# Building a helical binder for a greasy, charge-dotted face of an EthD domain protein

The chemical problem here is a mixed surface. The site offers a lot of hydrophobic area (phenylalanine, methionine, leucine, alanine, proline), which rewards greasy side chains. Set among these residues are an arginine, glutamates and a tyrosine, which ask for something more specific. A binder has to cover the greasy part without putting the wrong charge or the wrong bulk in the wrong place.

The target is an EthD domain-containing protein from Hypocreomycetidae, and the sequence shown may be only one domain of it. The binder is an 87-residue helical minibinder. Every structure and every outcome below is computed from modelled interfaces; nothing has been measured at the bench.

Target sequence: MFRVVMFVVRKPGTTPENFRNHYERVHIPLMRKLGGELFPISHSRRYIARANDVTQDGSEMYPAVTISGVPSDFSYDAITEMTFESRQSFYDFSERLAEPEIAAKVAEDCAAFLDTSRTPSIAVIGELHETKRENVNGSLGQEKTPGNRDQQ

Starting binder sequence: SKRRKRRKILAAAKALLKKLKESGNDSDSSKENIERIEEIIEKLESGDDDDVSEDDLILYHALLFIVTAFSNDLSVVKEIGSILSAD

Backbone model:
């Protein structure tokens, strides 16, 4: 598996809601169509929560809803991850998107909702490591046998 | 062939480099990307195609993806596409 992460910034003058709607309803279906069998195994988006007002000092529209730090620490709007079978699968996808007719359609769509004046950073990331809370169902002696917890 | 693909990568890398330099982005990441793509170009121009590492190929394809999918410069997109689709 080969995984990458990007931090995506919305087009200036657009709302976070419009950005999310276009990304989900227009961009992703288009990329699935144009990429076909070369589209990544998984393409995930997480959106930074943003307020509907300006910062206290008036410096930012739709500031990030921060618990700690300042809104400007979260200057991006989406955390996008892509997972491919291999490095070669990522290369094939990149080259597919660079074909002249495909690239023109992708660039036109990105110009509608992304800040194209900024070059996004992209990084290689590892596999997801996740620990979930144990299932507490059956705690009154009706729970699964002790060995079943490993198989859930 | 391998030589044809390497010549295409070389030509496309030069177009990517030109675009990155023209963007005027002075960030540390942009400067590093420029330096690394220049090193790839030197390796390809030297004629020792075995010098190009997997990390070089990852960077090249990442920049290809970014420039073609996040650029509003259709002339660069057309140039790269023409290079990659040539015989």
């Amino acid at each position: 598996m080969f995984r990458v992460v990007m931090f995506v910034v919305r087009k200036p003058g657009t709302t976070p809601e419009n950005f999310r709607n276009h990304y989900e309803r227009v961009h992703i279906p288009l990329m699935r169509k144009l990429g076909g069998e070369l589209f990544p195994i998984s393409h995930s988006r997480r959106y930074i929560a943003r307020a509907n007002d300006v910062t206290q000092d008036g410096s930012e529209m739709y500031p990030a809803v921060t618990i700690s730090g300042v809104p400007s620490d979260f200057s991006y709007d989406a955390i996008t991850e892509m997972t491919f079978e291999s490095r070669q699968s990522f290369y094939d996808f990149s080259e597919r998107l660079a074909e002249p007719e495909i690239a023109a359609k992708v660039a036109e769509d990105c110009a509608a909702f992304l800040d194209t004046s900024r070059t996004p950073s992209i990084a290689v990331i590892g596999e997801l490591h996740e620990t979930k809370r144990e299932n507490v169902n059956g705690s009154l002696g009706q729970e699964k046998t002790p060995g079943n917890r490993d198989q859930q | 062939s391998k030589r044809r693909k390497r010549r295409k990568i070389l030509a496309a890398a030069k177009a990517l480099l030109k675009k990155l330099k023209e963007s005027g982005n002075d960030s540390d990441s942009s400067k590093e990307n420029i330096e690394r793509i220049e090193e790839i170009i030197e390796k390809l121009e030297s004629g020792d195609d075995d010098d190009v590492s997997e990390d070089d190929l990852i960077l090249y394809h990442a920049l290809l993806f970014i420039v073609t999918a996040f650029s509003n410069d259709l002339s660069v997109v057309k140039e790269i596409g023409s290079i990659l689709s040539a015989d």

## The site and the starting binder

On the target, the site is built mostly from helical residues (R87, F90, Y91, F93, S94, E95, L97, A98, P100, A103, A107, C110). Strand residues F2, M6, V8 and M82 add to it, as does a loop stretch from L114 to I122.

The starting binder covers this mainly with helix 3. Its L57 and I58 sit against the target's Y91, and I58 also reaches F2 and R87. H61 contacts F90, Y91, S94 and E95, with a hydrogen bond from its backbone to S94 and another hydrogen bond to E95. L64 and F65 cover S94, E95, A98, L97, F93, M6 and M82. Further along, I66 and F70 meet P120, with I122 next to I66 and M6 and L114 next to F70. From the loop after helix 3, N72 touches T116. Helix 4 contributes less, chiefly V77 against A103, while helix 1 offers a salt bridge from K5 to E95.

Each design below changes one binder residue in the template, meaning the best design so far. A mutation stays in the template only if its design is predicted to beat it.

## Helix 4 beside P100, helix 3 beside R87

The first design carries S82E. S82 is on the binder's helix 4, where it only brushes the target's P100. The S82E variant shows essentially unchanged predicted binding to the target, so the template keeps S82. E82 still does no more than brush P100, although L74 now rests on A107. The likely reason for the flat result is that this side chain has little to do with the target in either form.

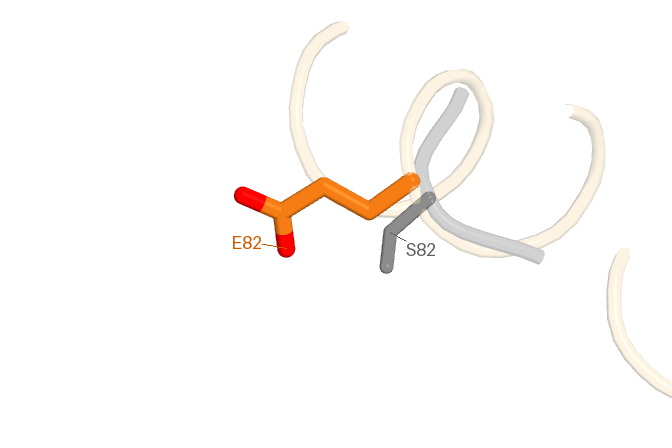
Close-up of S82E, with the old side chain in gray and the new one in orange; the target is shown in blue, but none of its residues is close enough to be drawn. Dashes in these pictures mark polar contacts in a single prediction; the text follows the consensus of the predictions, so the two can differ.

Next is E54Y, on the binder's helix 3. E54 lies against the target's R87, a negative side chain beside a positive one. Predicted binding with E54Y worsens, and the template stands. Y54 still rests on R87, so contact itself survives. What goes missing is the negative charge, and that probably accounts for the loss.

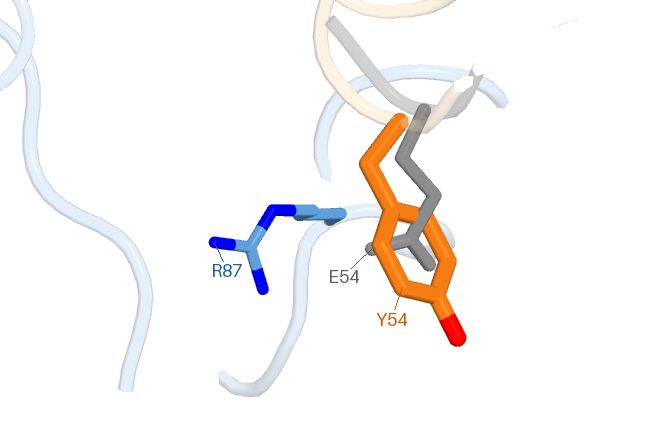
Close-up of E54Y, with the target's R87 drawn.

The third design is S85G, near the end of helix 4. S85 makes only slight contact with P100. Due to S85G, the modelled interaction is largely undisturbed, and S85 stays in the template. G85 has no lasting contact with the target, while E54 picks up a hydrogen bond to Y91. Serine's small contribution here is probably easy to do without.

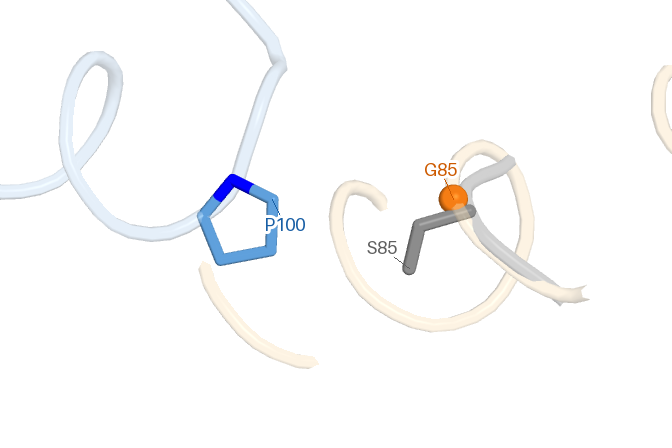
Close-up of S85G, with the target's P100 drawn.

G81V comes next, also on helix 4. G81 has no side chain and just grazes the target's A98 and P100. Introducing G81V is expected to lower binding to the target, so glycine remains. The interesting part is that V81 makes fuller contact with A98 and P100, and F70 gains V8. More contact does not help here; my inference is that the added bulk crowds a spot with little room.

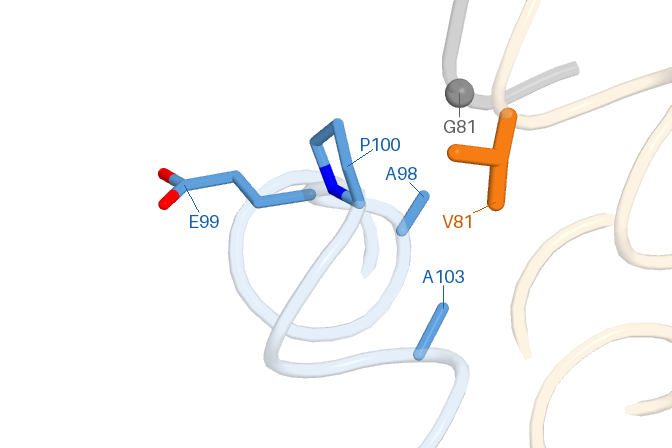
Close-up of G81V, with the target's A98, E99, P100 and A103 drawn.

## Helix 3 along the greasy surface

F70M changes a large aromatic residue on the binder's helix 3. F70 covers the target's M6, L114 and P120. The F70M variant shows about the same predicted binding to the target, and the template is not replaced. M70 keeps M6 and P120 but lets go of L114, while the neighboring A69 now reaches L97. Methionine is also large and greasy, which plausibly explains why the swap costs so little.

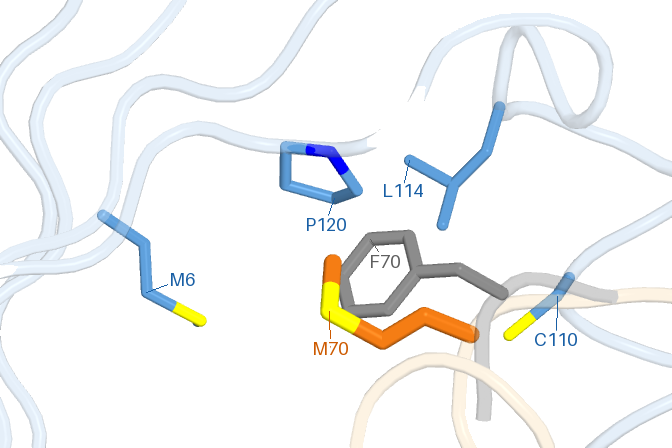
Close-up of F70M, with the target's M6, C110, L114 and P120 drawn.

L64D puts an acid in the middle of helix 3. L64 sits on the target's S94, E95 and A98. Predicted binding with L64D worsens by a wide margin, and L64 is kept. The model does not place D64 reliably, so its new contacts can't be read. The chemistry still suggests a cause: aspartate swaps a greasy side chain for a negative one close to E95, which is negative too.

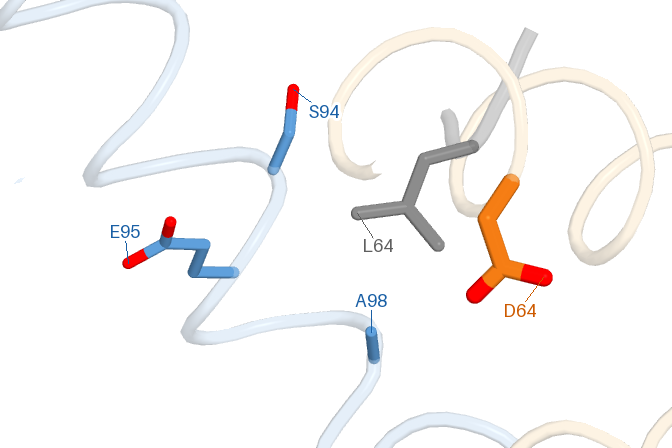
Close-up of L64D, with the target's S94, E95 and A98 drawn.

E54P returns to the residue facing R87. In the template, E54 rests against that arginine. Due to E54P, the predicted interaction is undermined, and glutamate stays. P54 has only faint contact with R87 and Y91. As with tyrosine at this position, the negative charge opposite R87 is gone, which fits the drop.

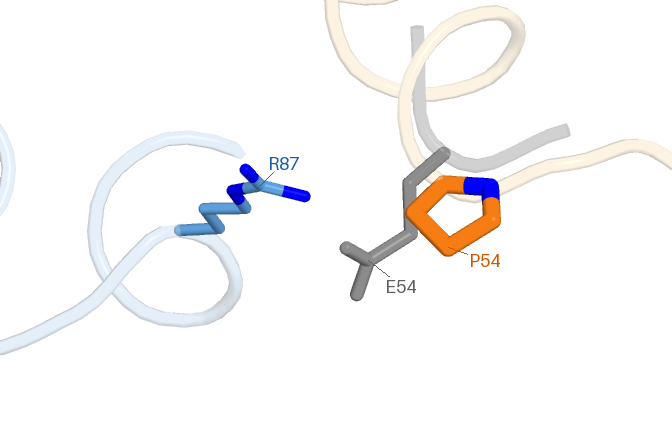
Close-up of E54P, with the target's R87 drawn.

T68V trades a hydroxyl for a methyl on helix 3, leaving the side chain about the same size. T68 touches only A98 on the target. Introducing T68V is predicted to raise binding to the target, so V68 enters the template and every later design carries it unless position 68 itself is changed. V68 covers A98, A103 and V106. All three are greasy, and a fully nonpolar side chain probably suits them better than threonine does.

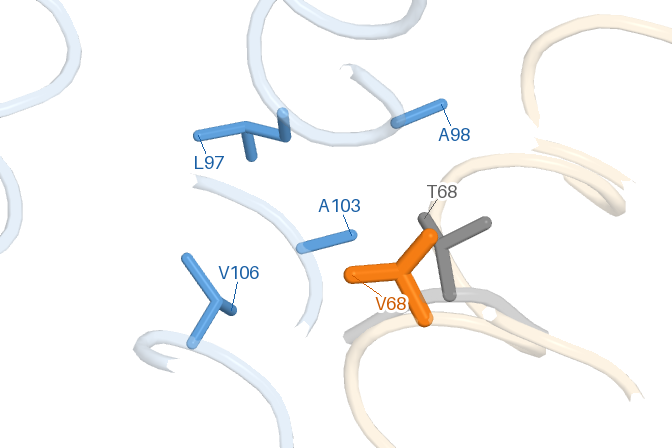
Close-up of T68V, with the target's L97, A98, A103 and V106 drawn.

## The loop at T116, helix 4 at P100 and A107

N72Q lengthens a polar side chain in the loop between helices 3 and 4. N72 rests on the target's T116. The N72Q variant shows reduced predicted binding to the target, and N72 remains. Oddly, Q72 keeps T116 and adds a hydrogen bond to it. The contacts therefore don't explain the loss, and a hydrogen bond gained on paper is no guarantee of a better interface.

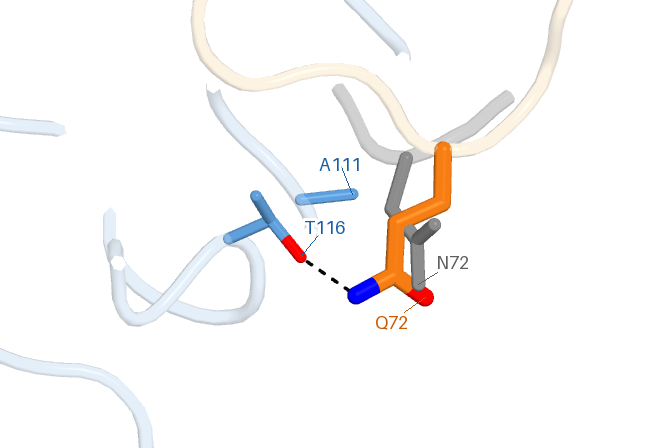
Close-up of N72Q, with the target's A111 and T116 drawn.

G81L puts a still larger side chain where valine was tried. G81 again just grazes A98 and P100. Predicted binding with G81L worsens severely, and glycine is retained. L81 has no dependable placement in the model, so its contacts are unknown. The result does fit the crowding idea, since leucine is bulkier than valine and the predicted penalty is heavier.

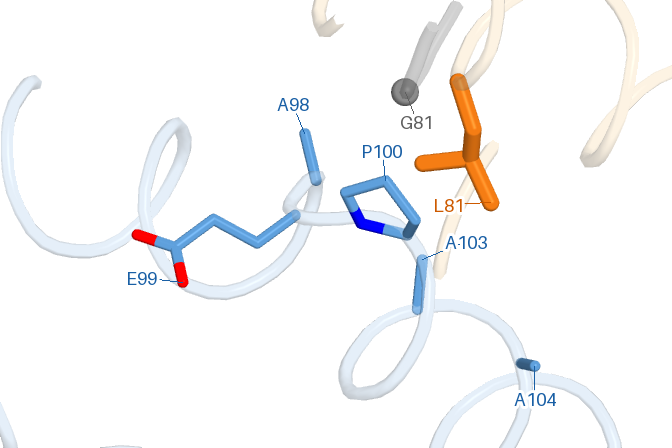
Close-up of G81L, with the target's A98, E99, P100, A103 and A104 drawn.

L74A trims a leucine on helix 4 down to a methyl group. L74 has only a light touch on the target's A107. Due to L74A, the predicted interaction is heavily undermined, and L74 stays. A74 loses its steady contact, while I66 gains I122. So slight a contact can hardly account for so large a loss. L74 may matter for packing within the binder, but the target contacts can't show that.

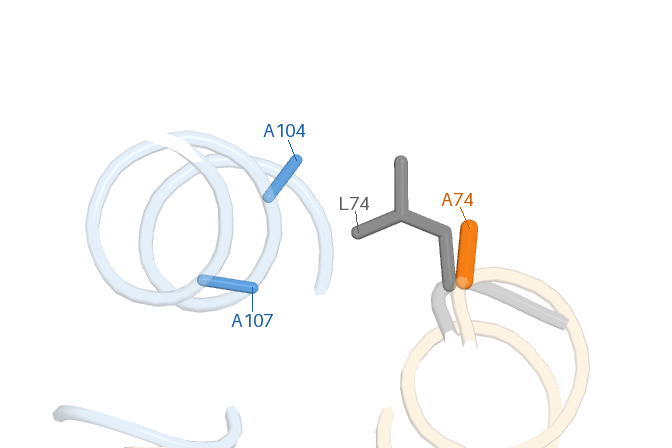
Close-up of L74A, with the target's A104 and A107 drawn.

## Helix 3 at Y91 and R87, helix 4 at A107

L57Q replaces a greasy side chain on helix 3 with a polar one of similar size. L57 lies against the target's Y91. Introducing L57Q is expected to lower binding to the target by a large margin, so leucine is kept. Q57 still rests on Y91, but N72 loses T116. The probable cause is polarity, with an amide now facing the aromatic residue that leucine used to cover.

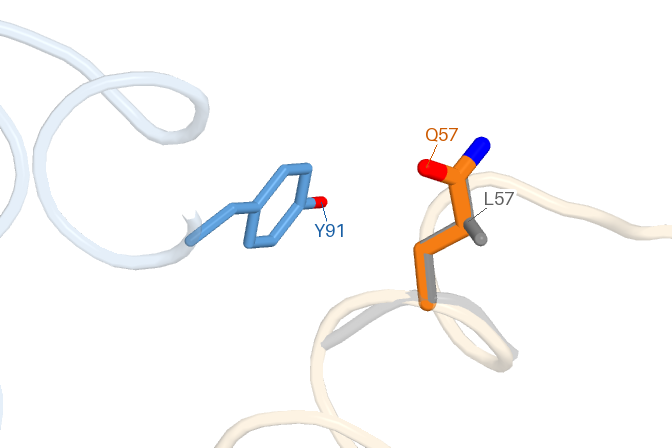
Close-up of L57Q, with the target's Y91 drawn.

E54L tests a greasy residue opposite R87. In the current template, E54 makes light contact with R87 and Y91. The E54L variant shows strongly reduced predicted binding to the target, and E54 remains. L54 leans more fully on R87, and A62 gains I122, yet neither rescues the design. Tyrosine, proline and leucine differ in size and shape, but all lack glutamate's negative charge, and all three are predicted to do worse.

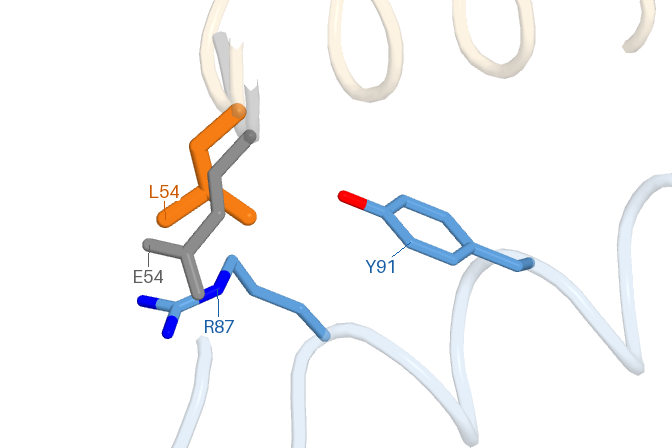
Close-up of E54L, with the target's R87 and Y91 drawn.

L74Q keeps much of leucine's size but makes the side chain polar. L74 still has only its light touch on A107. Predicted binding with L74Q worsens, though less drastically than with alanine, and leucine stays. Q74 skims A104, A107 and E108. Again the target contacts are too slight to explain the loss. Both failed replacements are less greasy than leucine, which would fit a role inside the binder.

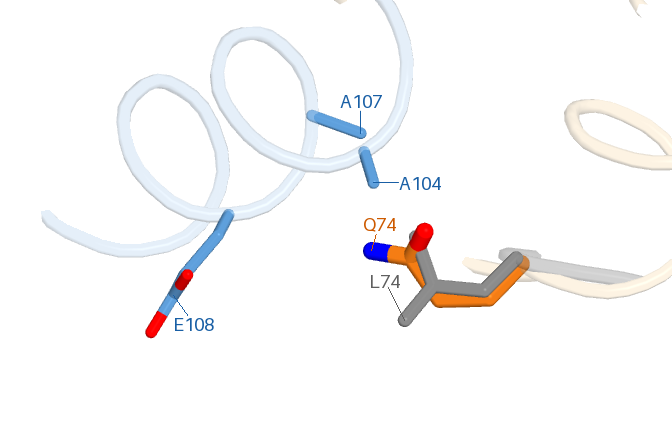
Close-up of L74Q, with the target's A104, A107 and E108 drawn.

## Helix 3 at C110, A98, Y91 and P120

A69M extends a small residue on helix 3. A69 lightly touches the target's C110, L114 and T116. Due to A69M, the modelled interaction is more or less undisturbed, and the template keeps alanine. M69 reaches M31 and C110, and I66 gains I122, but N72 loses T116. The gains and the loss may simply cancel.

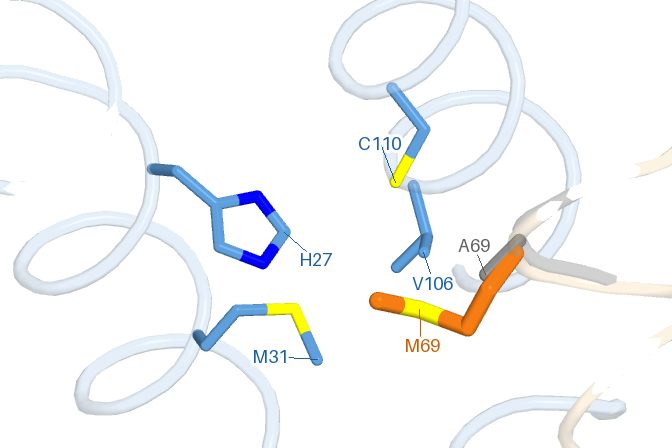
Close-up of A69M, with the target's H27, M31, V106 and C110 drawn.

V68S puts a small polar residue where the template now has valine. V68 covers A98, A103 and V106. Introducing V68S is predicted to lower binding to the target substantially, so valine holds its place. S68 gives up all three of those contacts and rests on L97 instead. Like the step from threonine to valine, this suggests that a nonpolar side chain is what suits the patch.

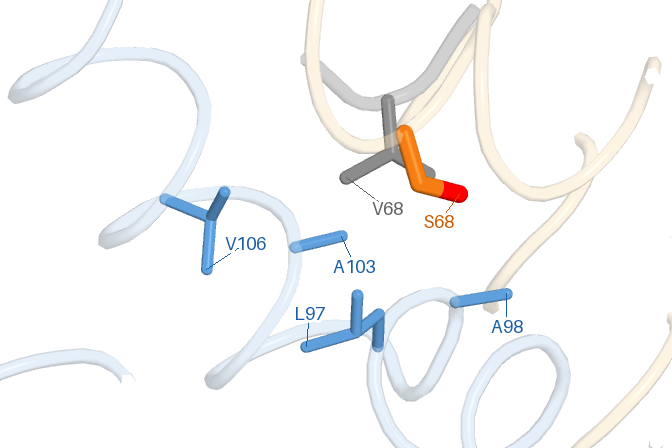
Close-up of V68S, with the target's L97, A98, A103 and V106 drawn.

L57V is a quieter change, from one greasy residue to a smaller one. L57 rests on Y91. The L57V variant shows greatly reduced predicted binding to the target, and leucine stays. V57 still meets Y91, and there are gains elsewhere: I66 on I122, and both L74 and V77 on A107. None of that makes up the difference. Taken with glutamine, this hints that the position needs leucine's size as well as its greasiness.

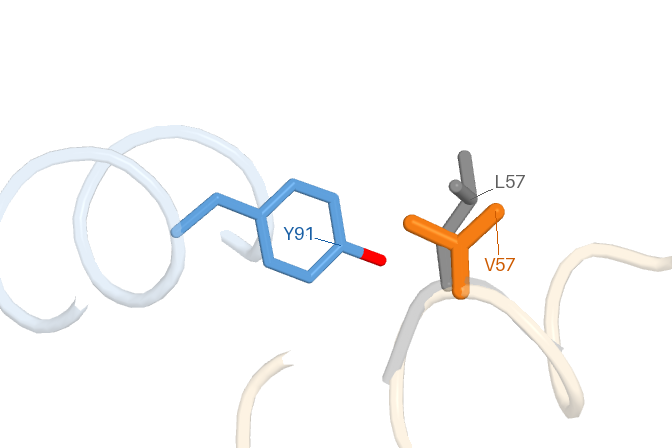
Close-up of L57V, with the target's Y91 drawn.

I66L moves a methyl branch without changing how greasy the side chain is. In the current template, I66 sits against the target's P120. Predicted binding with I66L improves, and L66 joins V68 in the template. L66 keeps P120 and adds T119. The two side chains contain the same atoms, so the gain presumably comes from shape, with leucine fitting the loop better.

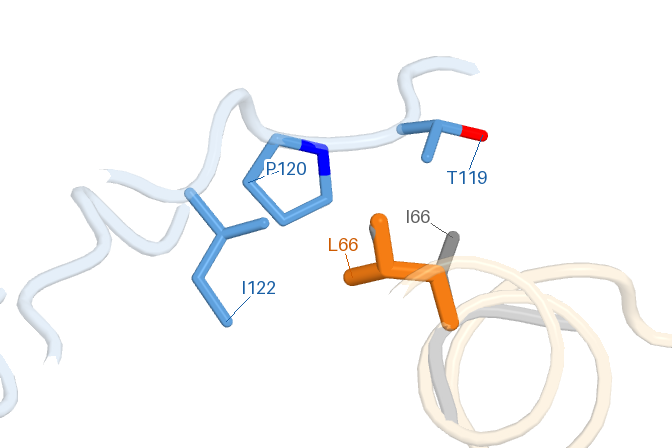
Close-up of I66L, with the target's T119, P120 and I122 drawn.

## Helix 4 beside P100, on the updated template

S82E is now repeated with V68 and L66 in place. S82 still only brushes P100. Due to S82E, the predicted interaction is again undisturbed, with no real gain, so serine remains. E82 has the same slight contact with P100. The earlier reading holds: this position has little influence on the interface.

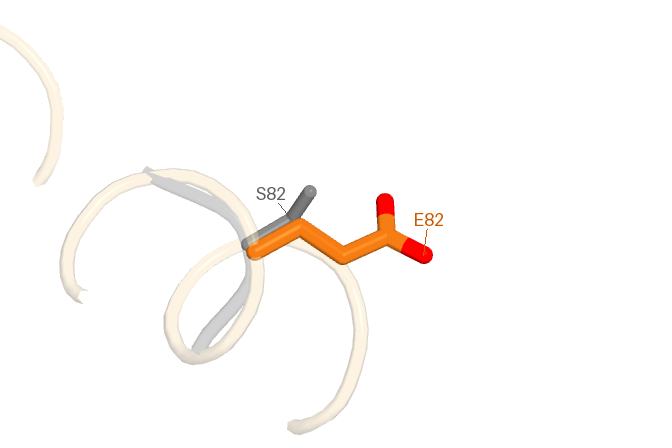
Close-up of S82E on the updated template, with no target residue close enough to be drawn.

## The whole interface

The best design overall is the starting binder with two mutations, T68V and I66L. It is predicted to bind far better than the start.

Best binder sequence: SKRRKRRKILAAAKALLKKLKESGNDSDSSKENIERIEEIIEKLESGDDDDVSEDDLILYHALLFLVVAFSNDLSVVKEIGSILSAD

In its model, E54 forms a salt bridge with R87, V68 covers A98, A103 and V106, and L66 rests on T119 and P120. F70 now touches V8 along with M6, L114 and P120, and S85 rests on P100. The K5 salt bridge seen at the start is no longer among the main contacts.

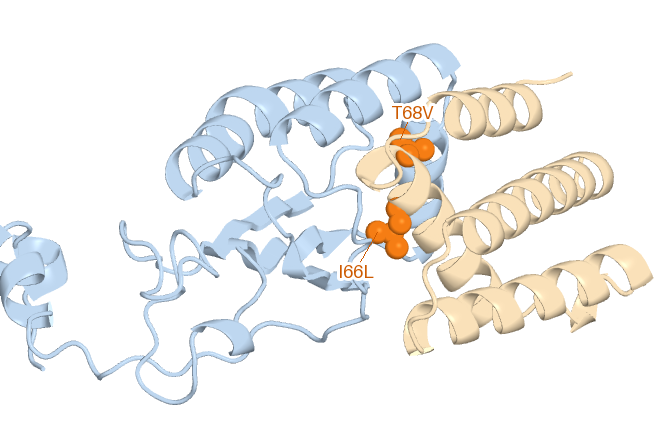
The whole final complex, with the target in pale blue, the binder in pale orange, and the side chains that differ from the start as orange spheres.

## What this target wants from a binder

The predictions favor a binder whose helix 3 carries the interface with mostly greasy side chains. Position 57 favors leucine against Y91, since both a polar residue and a smaller greasy one cost a lot. Position 64 favors leucine over aspartate near E95, though only that one replacement was tried. Position 68 favors valine against A98, A103 and V106, with threonine weaker and serine much weaker. Position 66 favors leucine over isoleucine at T119 and P120. Position 70 accepts phenylalanine or methionine.

Charge matters at position 54, where the predictions favor glutamate opposite R87 over everything tried. I58, H61, F65 and V77 also make contacts worth keeping, but no design tests them.

Helix 4 mostly asks for restraint. The predictions favor glycine at 81, with a penalty that grows with side-chain size, and leucine at 74 for reasons the target contacts leave open. Positions 69, 82 and 85 tolerate the single change tried at each. In the loop, asparagine at 72 is favored over glutamine, also without a clear explanation.

The things to avoid, then, are an acid at position 64, polar residues at 57 and 68, bulk at 81, and loss of the negative charge at 54. One broader habit is worth learning too: don't judge a mutation by new contacts alone. G81V, N72Q and L57V all gain some, and all are predicted to bind worse.